The target is a bacterial 8-oxo-dGTP diphosphatase.

Target sequence: MEFIDAAQQRVTLSFRAHHDVADGDHVLALPIYQNRLLMTDHRQRGIEFPGGKCEAGETTIDALKRELYEETGATIETTYYIAQYTVHTETMPFKKDVYVVIVDNIEGKSDYLETNGPMIVSKIEDIPEDKRSILLSDKAILACVERMVSLGFYQL

Starting binder sequence: MTDREELREKFNQFHHALLFFPHMSRLYERNKRERAERRERGDGTEEQFEREEREDREDLMRARAKAIQFLGEFLAQLPKVLGQ

Modelled complex:
Amino acid sequence: MEFIDAAQQRVTLSFRAHHDVADGDHVLALPIYQNRLLMTDHRQRGIEFPGGKCEAGETTIDALKRELYEETGATIETTYYIAQYTVHTETMPFKKDVYVVIVDNIEGKSDYLETNGPMIVSKIEDIPEDKRSILLSDKAILACVERMVSLGFYQL
Amino acid sequence: MTDREELREKFNQFHHALLFFPHMSRLYERNKRERAERRERGDGTEEQFEREEREDREDLMRARAKAIQFLGEFLAQLPKVLGQ
């Protein structure tokens, strides 16, 4: 599937097998806690799905664990690799690995760095429009949410 | 999408649902145990417990139904590849 992002970049989305090699440069989490969506409140962008760039030597699983905990205080019970999308920039394309995450626990923290911490919702539409990150309108991200639902991980 | 690519996709769908169902089964049993403890200590109403049990059962049955659905779809695709 192909999309255009808000920066006018071509995005290609591939649905992945669980055991496919997850060789992305970034990670996106679709976290489920007690049958609800776990979101994060980014200080500048608003409410969005957790994620970020891999640090040197990290796999996307390593980055997933770190970013999810940093941004929300959540710990992981299990993960399911479902998709990868490539953002085709002018210079260097980068790949984002997408995981459905079953959250074990959410620990309270004094500092969530770039975010104001976790927000739990049943569906994206429950988030006030003026609080939604522009990323919640990203068609590739929404296609990944639809994939999570179609695979039976979550019901909207 | 070729018949072989479609077969891979149908297996991929089935495999995800197959991996997820045991998790839902463990969650169902954990919630049942924790609910029994809450009932024993008077933490909640019988109406709350019955609603929670019904919701947990529906979630588990939905995960089972998805696995069965995708298994059926995979099996229906298989002859299209084998009949080449």
């Amino acid at each position: 599937m192909e999309f255009i992002d808000a920066a006018q970049q071509r995005v290609t989305l591939s649905f992945r097998a669980h055991h496919d090699v997850a060789d992305g440069d970034h990670v996106l989490a679709l976290p489920i806690y007690q049958n609800r969506l776990l979101m994060t409140d980014h200080r500048q962008r608003g409410i969005e799905f957790p994620g970020g760039k891999c640090e040197a030597g990290e796999t996307t699983i390593d980055a997933l664990k770190r970013e999810l905990y940093e941004e929300t205080g959540a710990t992981i019970e299990t993960t399911y690799y479902i998709a990868q999308y490539t953002v085709h920039t002018e210079t260097m394309p980068f790949k984002k690995d997408v995981y459905v995450v079953i959250v074990d626990n959410i620990e309270g923290k004094s500092d969530y760095l770039e975010t104001n911490g976790p927000m739990i919702v049943s569906k994206i539409e429950d988030i006030p429009e003026d609080k939604r990150s522009i990323l919640l309108s990203d068609k590739a991200i929404l296609a990944c949410v639809e994939r999570m639902v179609s695979l039976g991980f979550y019901q909207l | 999408m070729t018949d072989r690519e479609e077969l891979r996709e149908k297996f991929n769908q089935f495999h995800h649902a197959l991996l997820f169902f045991p998790h839902m089964s463990r969650l169902y049993e954990r919630n049942k145990r924790e609910r029994a403890e809450r009932r024993e200590r008077g933490d909640g109403t019988e109406e709350q417990f019955e609603r929670e049990e019904r919701e947990d059962r529906e979630d588990l049955m939905r995960a089972r139904a998805k696995a069965i659905q995708f298994l059926g779809e995979f099996l229906a695709q298989l002859p299209k590849v084998l009949g080449q």

All structures and binding outcomes here are computer predictions, not measurements.

## Step 1: H15F

H15F, in the binder's first helix, sends computed binding sharply down from the starting design, which is the initial reference. H15 rests against the target's H19, but with phenylalanine there the model cannot place the binder reliably. The larger ring, which lacks histidine's polar nitrogens, may be a poor match for this loop. H15 stays.

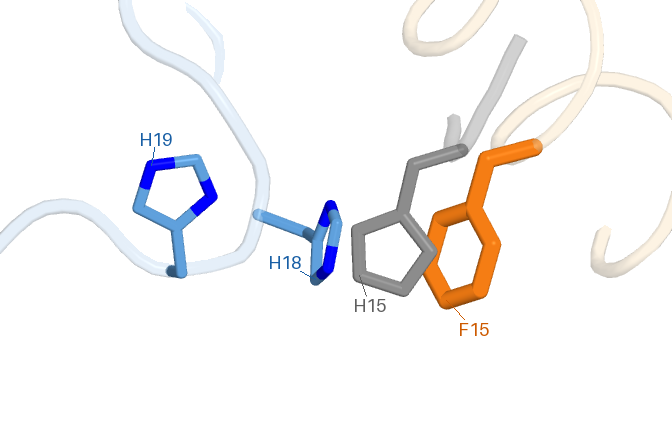
H15F beside the target's H18 and H19, with the old side chain in gray, the new one in orange and target residues in blue. The close-ups each come from a single predicted structure, whose polar contacts are dashed; the text counts only contacts that most of the models share.

## Step 2: D59E

In the second helix, D59E leaves computed binding about level. Aspartate hydrogen-bonds to the target's N35, while the longer glutamate only leans against it. That exchange appears to cost little, and the reference is unchanged.

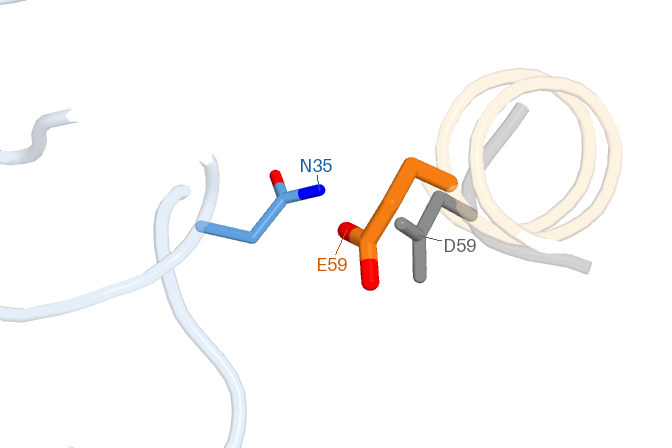
D59E next to the target's N35.

## Step 3: E9R

Computed binding goes down steeply with E9R. In the reference, E9 on the first helix forms a salt bridge with the target's R147; the variant has no dependable bound arrangement. The mutation puts a positive charge opposite another, so repulsion is the likely cause. E9 is retained.

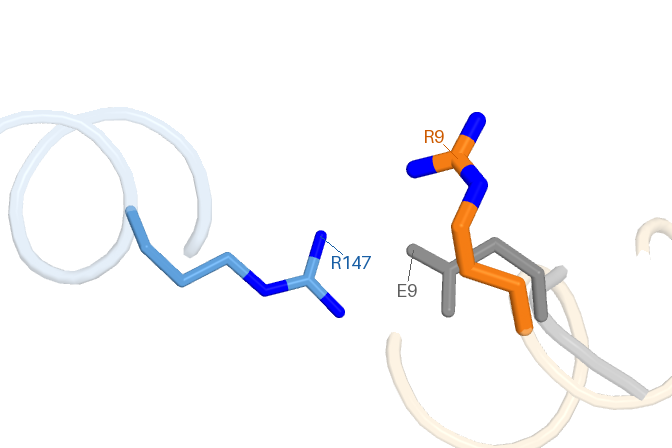
E9R near the target's R147, with the variant laid onto the earlier design's pose.

## Step 4: R62E

R62E, on the second helix, brings a large drop in computed binding. Arginine lies against the target's Q155 and hydrogen-bonds to it, whereas glutamate hardly reaches it. The salt bridge from the binder's R30 to the target's E77 also disappears. Either the lost contacts or the new negative charge could be responsible, and the mutation is set aside.

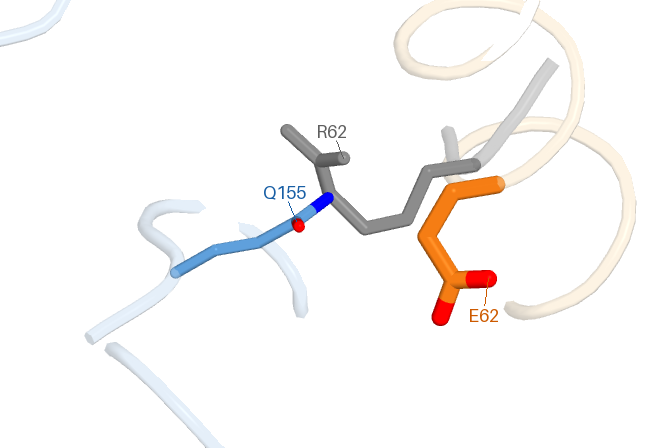
R62E alongside the target's Q155.

## Step 5: L27R

With L27R, computed binding goes up substantially. L27, in the first helix, has no lasting contact with the target, but arginine hydrogen-bonds to the target's N35. A long, polar side chain can plausibly reach and pair with an amide that leucine cannot use. This design becomes the reference.

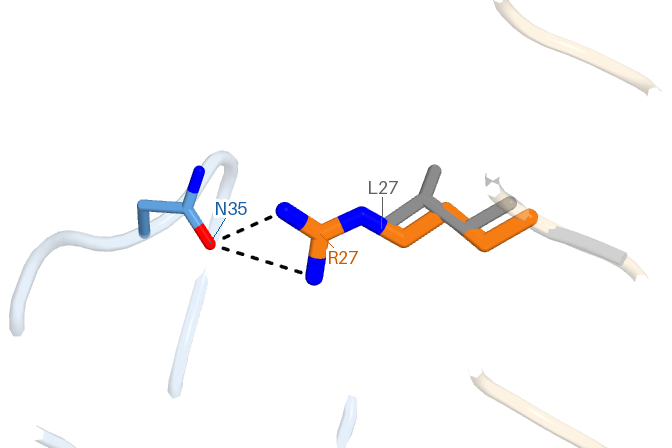
L27R with the target's N35.

## Step 6: G44A

G44A makes no real difference to computed binding. The position is in the loop between the binder's helices, and neither glycine nor alanine engages the target consistently. The added methyl group seems to be tolerated, but it is not carried forward.

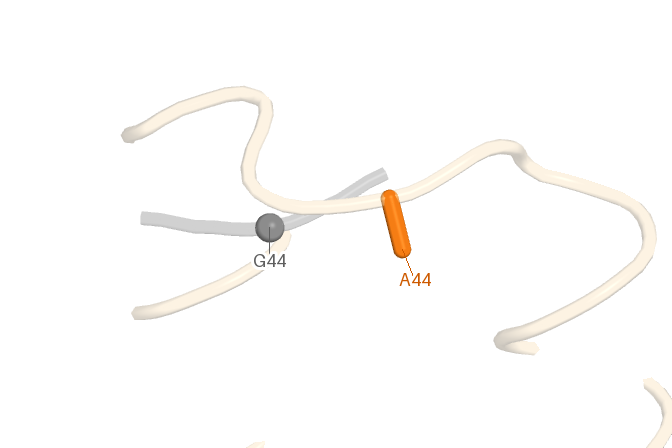
G44A, with no target residue close enough to be drawn.

## Step 7: H23F

Computed binding goes up with H23F, in the first helix. Histidine hydrogen-bonds to the target's E77 and contacts both E77 and I102. Phenylalanine gives up the hydrogen bond, keeps those contacts and also meets the target's T78. Elsewhere, the binder's N12 picks up a hydrogen bond to the backbone of the target's R16.

The likely reading is that covering this patch of strand with a larger, more hydrophobic ring is worth more than the polar bond. The new reference carries L27R and H23F.

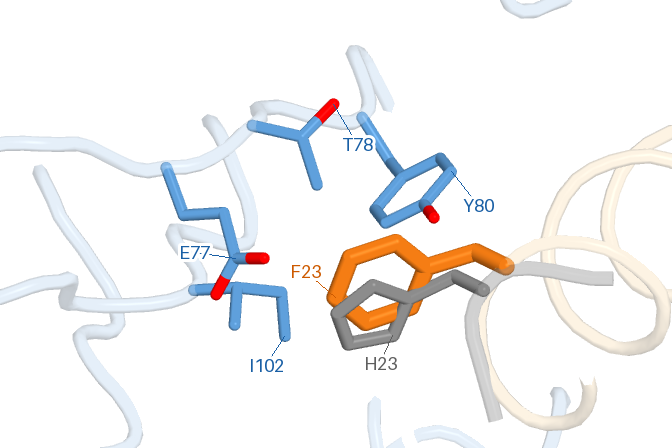
H23F among the target's E77, T78, Y80 and I102.

## Step 8: L19R

L19R takes computed binding down. L19, on the first helix, sits against the target's H18 and Y80; arginine keeps both contacts and adds a hydrogen bond to H18.

The cost seems to fall on its neighbors. The binder's H15 loses touch with the target's H19. The binder's H16 comes away from the target's A17 and trades its hydrogen bond to the backbone of Y81 for one to the backbone of R16. This suggests that the long, charged side chain unsettles the surrounding fit, and L19 stays.

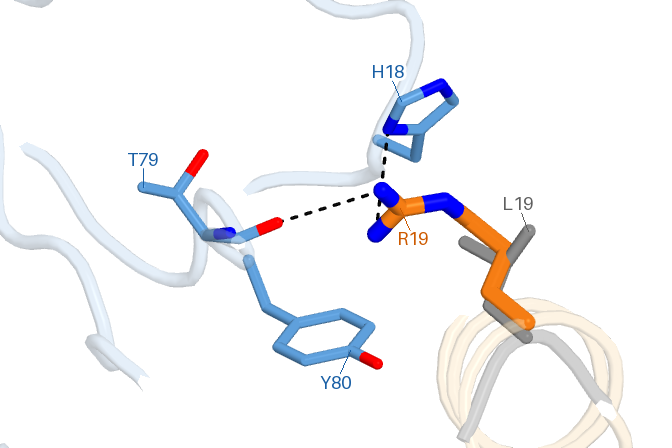
L19R near the target's H18, T79 and Y80.

## Step 9: D59Q

Computed binding holds roughly steady with D59Q. Like glutamate in step 2, glutamine touches the target's N35 without the hydrogen bond that aspartate makes. The longer side chain appears to offer nothing here, whether charged or neutral, so the reference keeps D59.

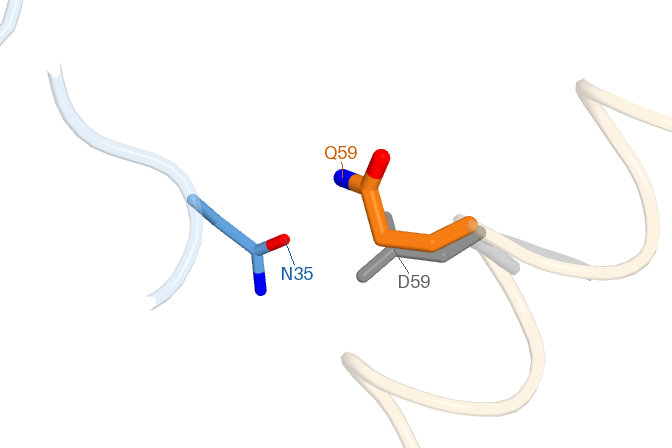
D59Q beside the target's N35.

## Step 10: R62A

R62A leaves computed binding essentially where it was. Alanine loses the hydrogen bond to the target's Q155 and only grazes that residue. Since arginine's contacts can go at so little cost, the drop in step 4 probably came from introducing glutamate, perhaps through its negative charge, although the reference has changed since then. R62 remains.

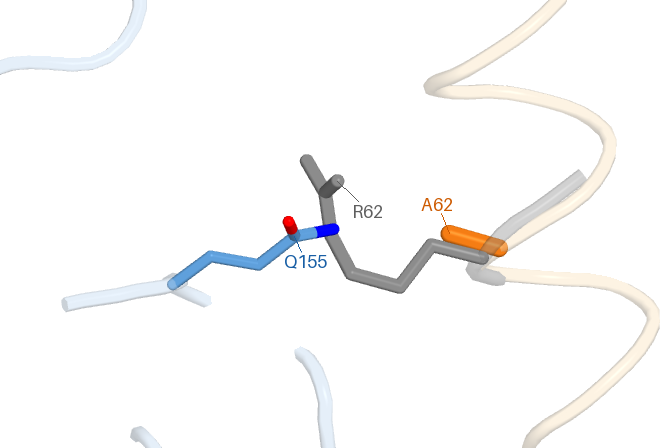
R62A close to the target's Q155.

## Step 11: E9K

Under E9K, computed binding goes down heavily. The reference has the salt bridge from E9 to the target's R147, while the lysine variant yields no trustworthy complex. Lysine and arginine differ in shape but give the same result, which points to their shared positive charge. The mutation is dropped.

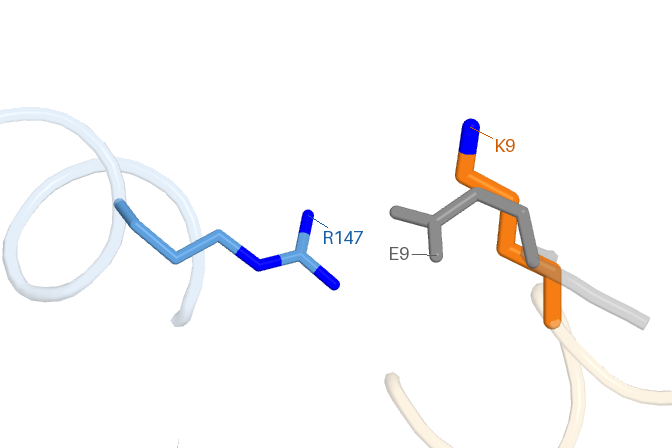
E9K near the target's R147.

## Step 12: F23Y

F23Y has no appreciable effect on computed binding. Tyrosine still lies against the target's E77 and I102, but loses phenylalanine's contact with T78. A six-membered aromatic ring seems to be what counts, with no benefit from the hydroxyl. The reference keeps F23.

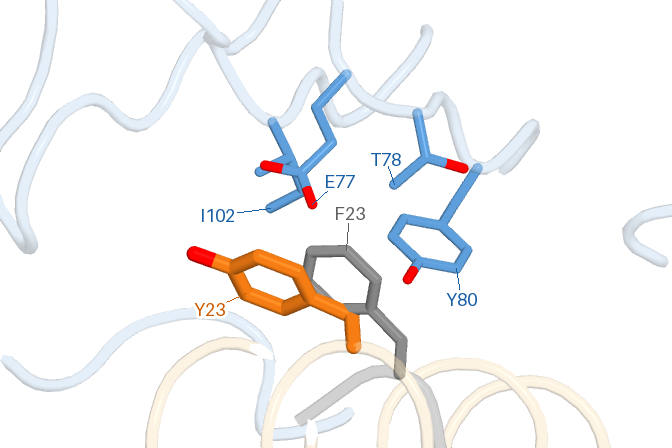
F23Y among the target's E77, T78, Y80 and I102.

## Step 13: Q13N

Computed binding is about the same after Q13N, on the first helix. Both amides contact the target's L151. Asparagine also hydrogen-bonds to the target's R147, while the salt bridge from the binder's E9 to that arginine is lost. One polar partner may simply stand in for the other, and Q13 stays.

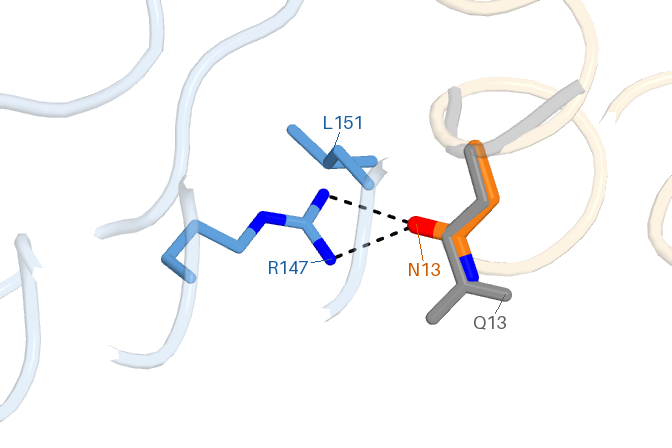
Q13N with the target's R147 and L151.

## Step 14: F20M

A large fall in computed binding follows F20M. From the first helix, F20 nestles against the target's Y80, G152 and F153, of which methionine retains only F153. The binder's N12 also loses its hydrogen bond to the backbone of the target's R16. The bond from the binder's R27 to the target's N35, absent in the current reference, returns but does not compensate.

Methionine is hydrophobic too, so the site probably needs the broad, flat ring to span its aromatic residues. F20 is kept.

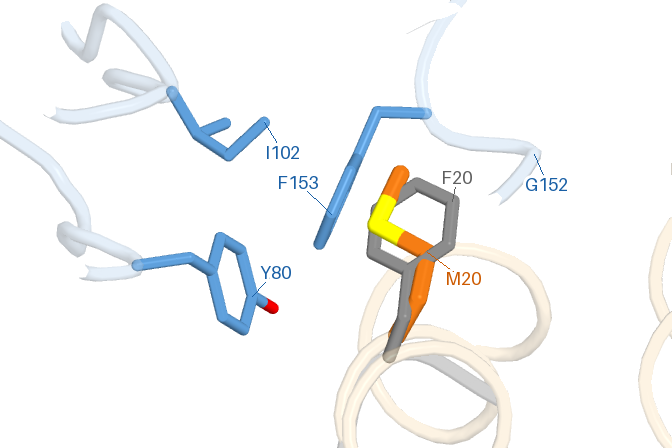
F20M surrounded by the target's Y80, I102, G152 and F153.

## Step 15: D59S

D59S makes computed binding go up. Serine preserves aspartate's hydrogen bond to the target's N35, and more of the second helix joins in. The binder's D56 now hydrogen-bonds to N35 as well, and its E55 forms a salt bridge with the target's R36. The binder's R51 also comes near R36, a potentially repulsive pairing.

A small hydroxyl side chain may let this stretch of helix settle closer than aspartate, glutamate or glutamine does. Neutrality alone is an unlikely explanation, since glutamine brought no gain. D59S joins L27R and H23F in the reference.

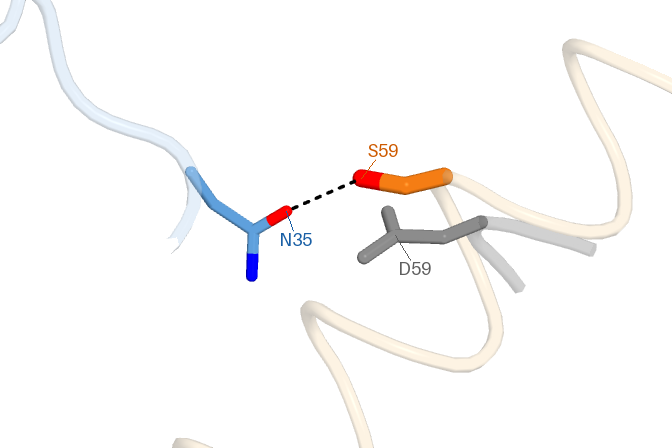
D59S next to the target's N35.

## Step 16: N12S

With N12S, computed binding scarcely moves. In the current reference, N12 on the first helix simply touches the target's A17, and serine does the same. Either small polar residue seems adequate, and the reference stands.

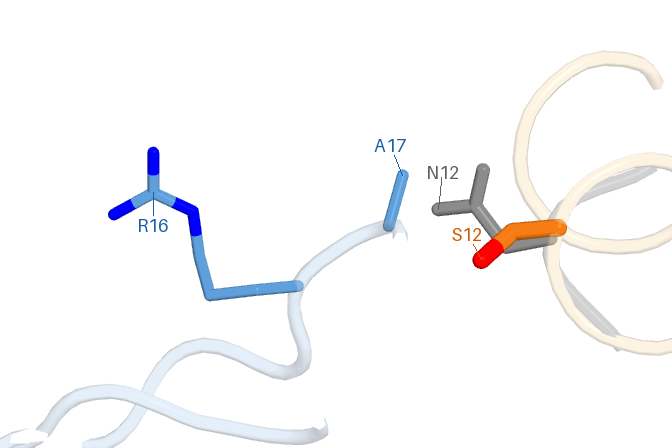
N12S beside the target's R16 and A17.

## Step 17: F70L

Computed binding goes down a long way with F70L, in the second helix. Phenylalanine presses against the target's L151, whereas leucine only brushes S150 and L151. The binder's H16 also loses contact with the target's I82, and the binder's R62 shifts its hydrogen bond from the backbone of the target's G152 to Q155. The binder's R51 moves away from the target's R36.

Leucine is probably too small to cover L151, with effects that spread across the interface. F70 stays.

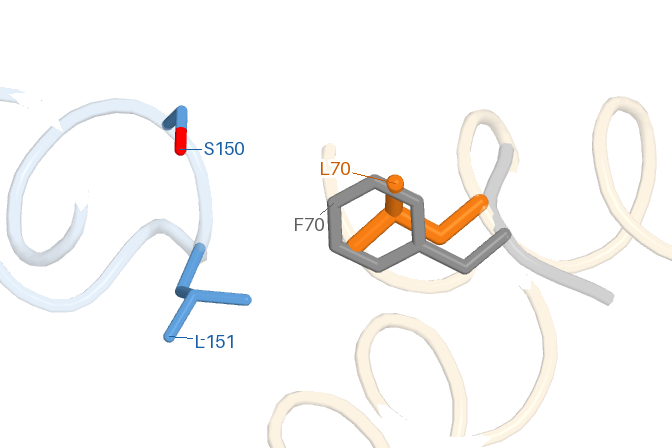
F70L near the target's S150 and L151.

## The resulting design

The best design is the reference from step 15, carrying H23F, L27R and D59S. Its computed binding is far above that of the start, and its interface is predicted with confidence. R27 has no persistent target contact in this structure, so the bond seen in step 5 may not fully explain its benefit.

Final binder sequence: MTDREELREKFNQFHHALLFFPFMSRRYERNKRERAERRERGDGTEEQFEREEREDRESLMRARAKAIQFLGEFLAQLPKVLGQ

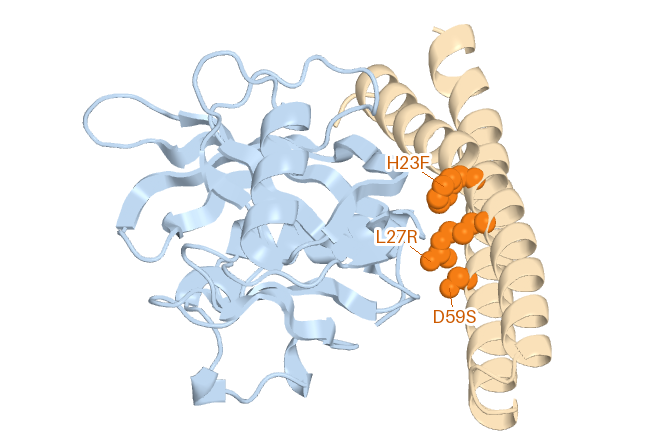
The whole final complex, with the target in pale blue, the binder in pale orange and the side chains that differ from the start as orange spheres.

## What the target wants

The predictions favor aromatic rings over the target's hydrophobic surface: the binder's F20 against Y80, G152 and F153, its F70 against L151, and phenylalanine or tyrosine at position 23 against E77 and I102. Beside these, they favor keeping the binder's H15 at the target's H19 and its L19 at H18 and Y80. The binder's H16 makes broad contact in the same area, though it was never mutated.

Among the polar positions, the predictions favor glutamate at 9 opposite the target's R147, arginine at 27, and a small serine at 59, with the binder's E55 and D56 engaging the target's R36 and N35, respectively. Binder positions 12, 13 and 44 tolerate the conservative changes tried, and 62 accepts alanine.

The changes to avoid, by these predictions, are a positive charge at binder position 9, phenylalanine at 15, arginine at 19, glutamate at 62, and nonaromatic replacements such as methionine at 20 or leucine at 70.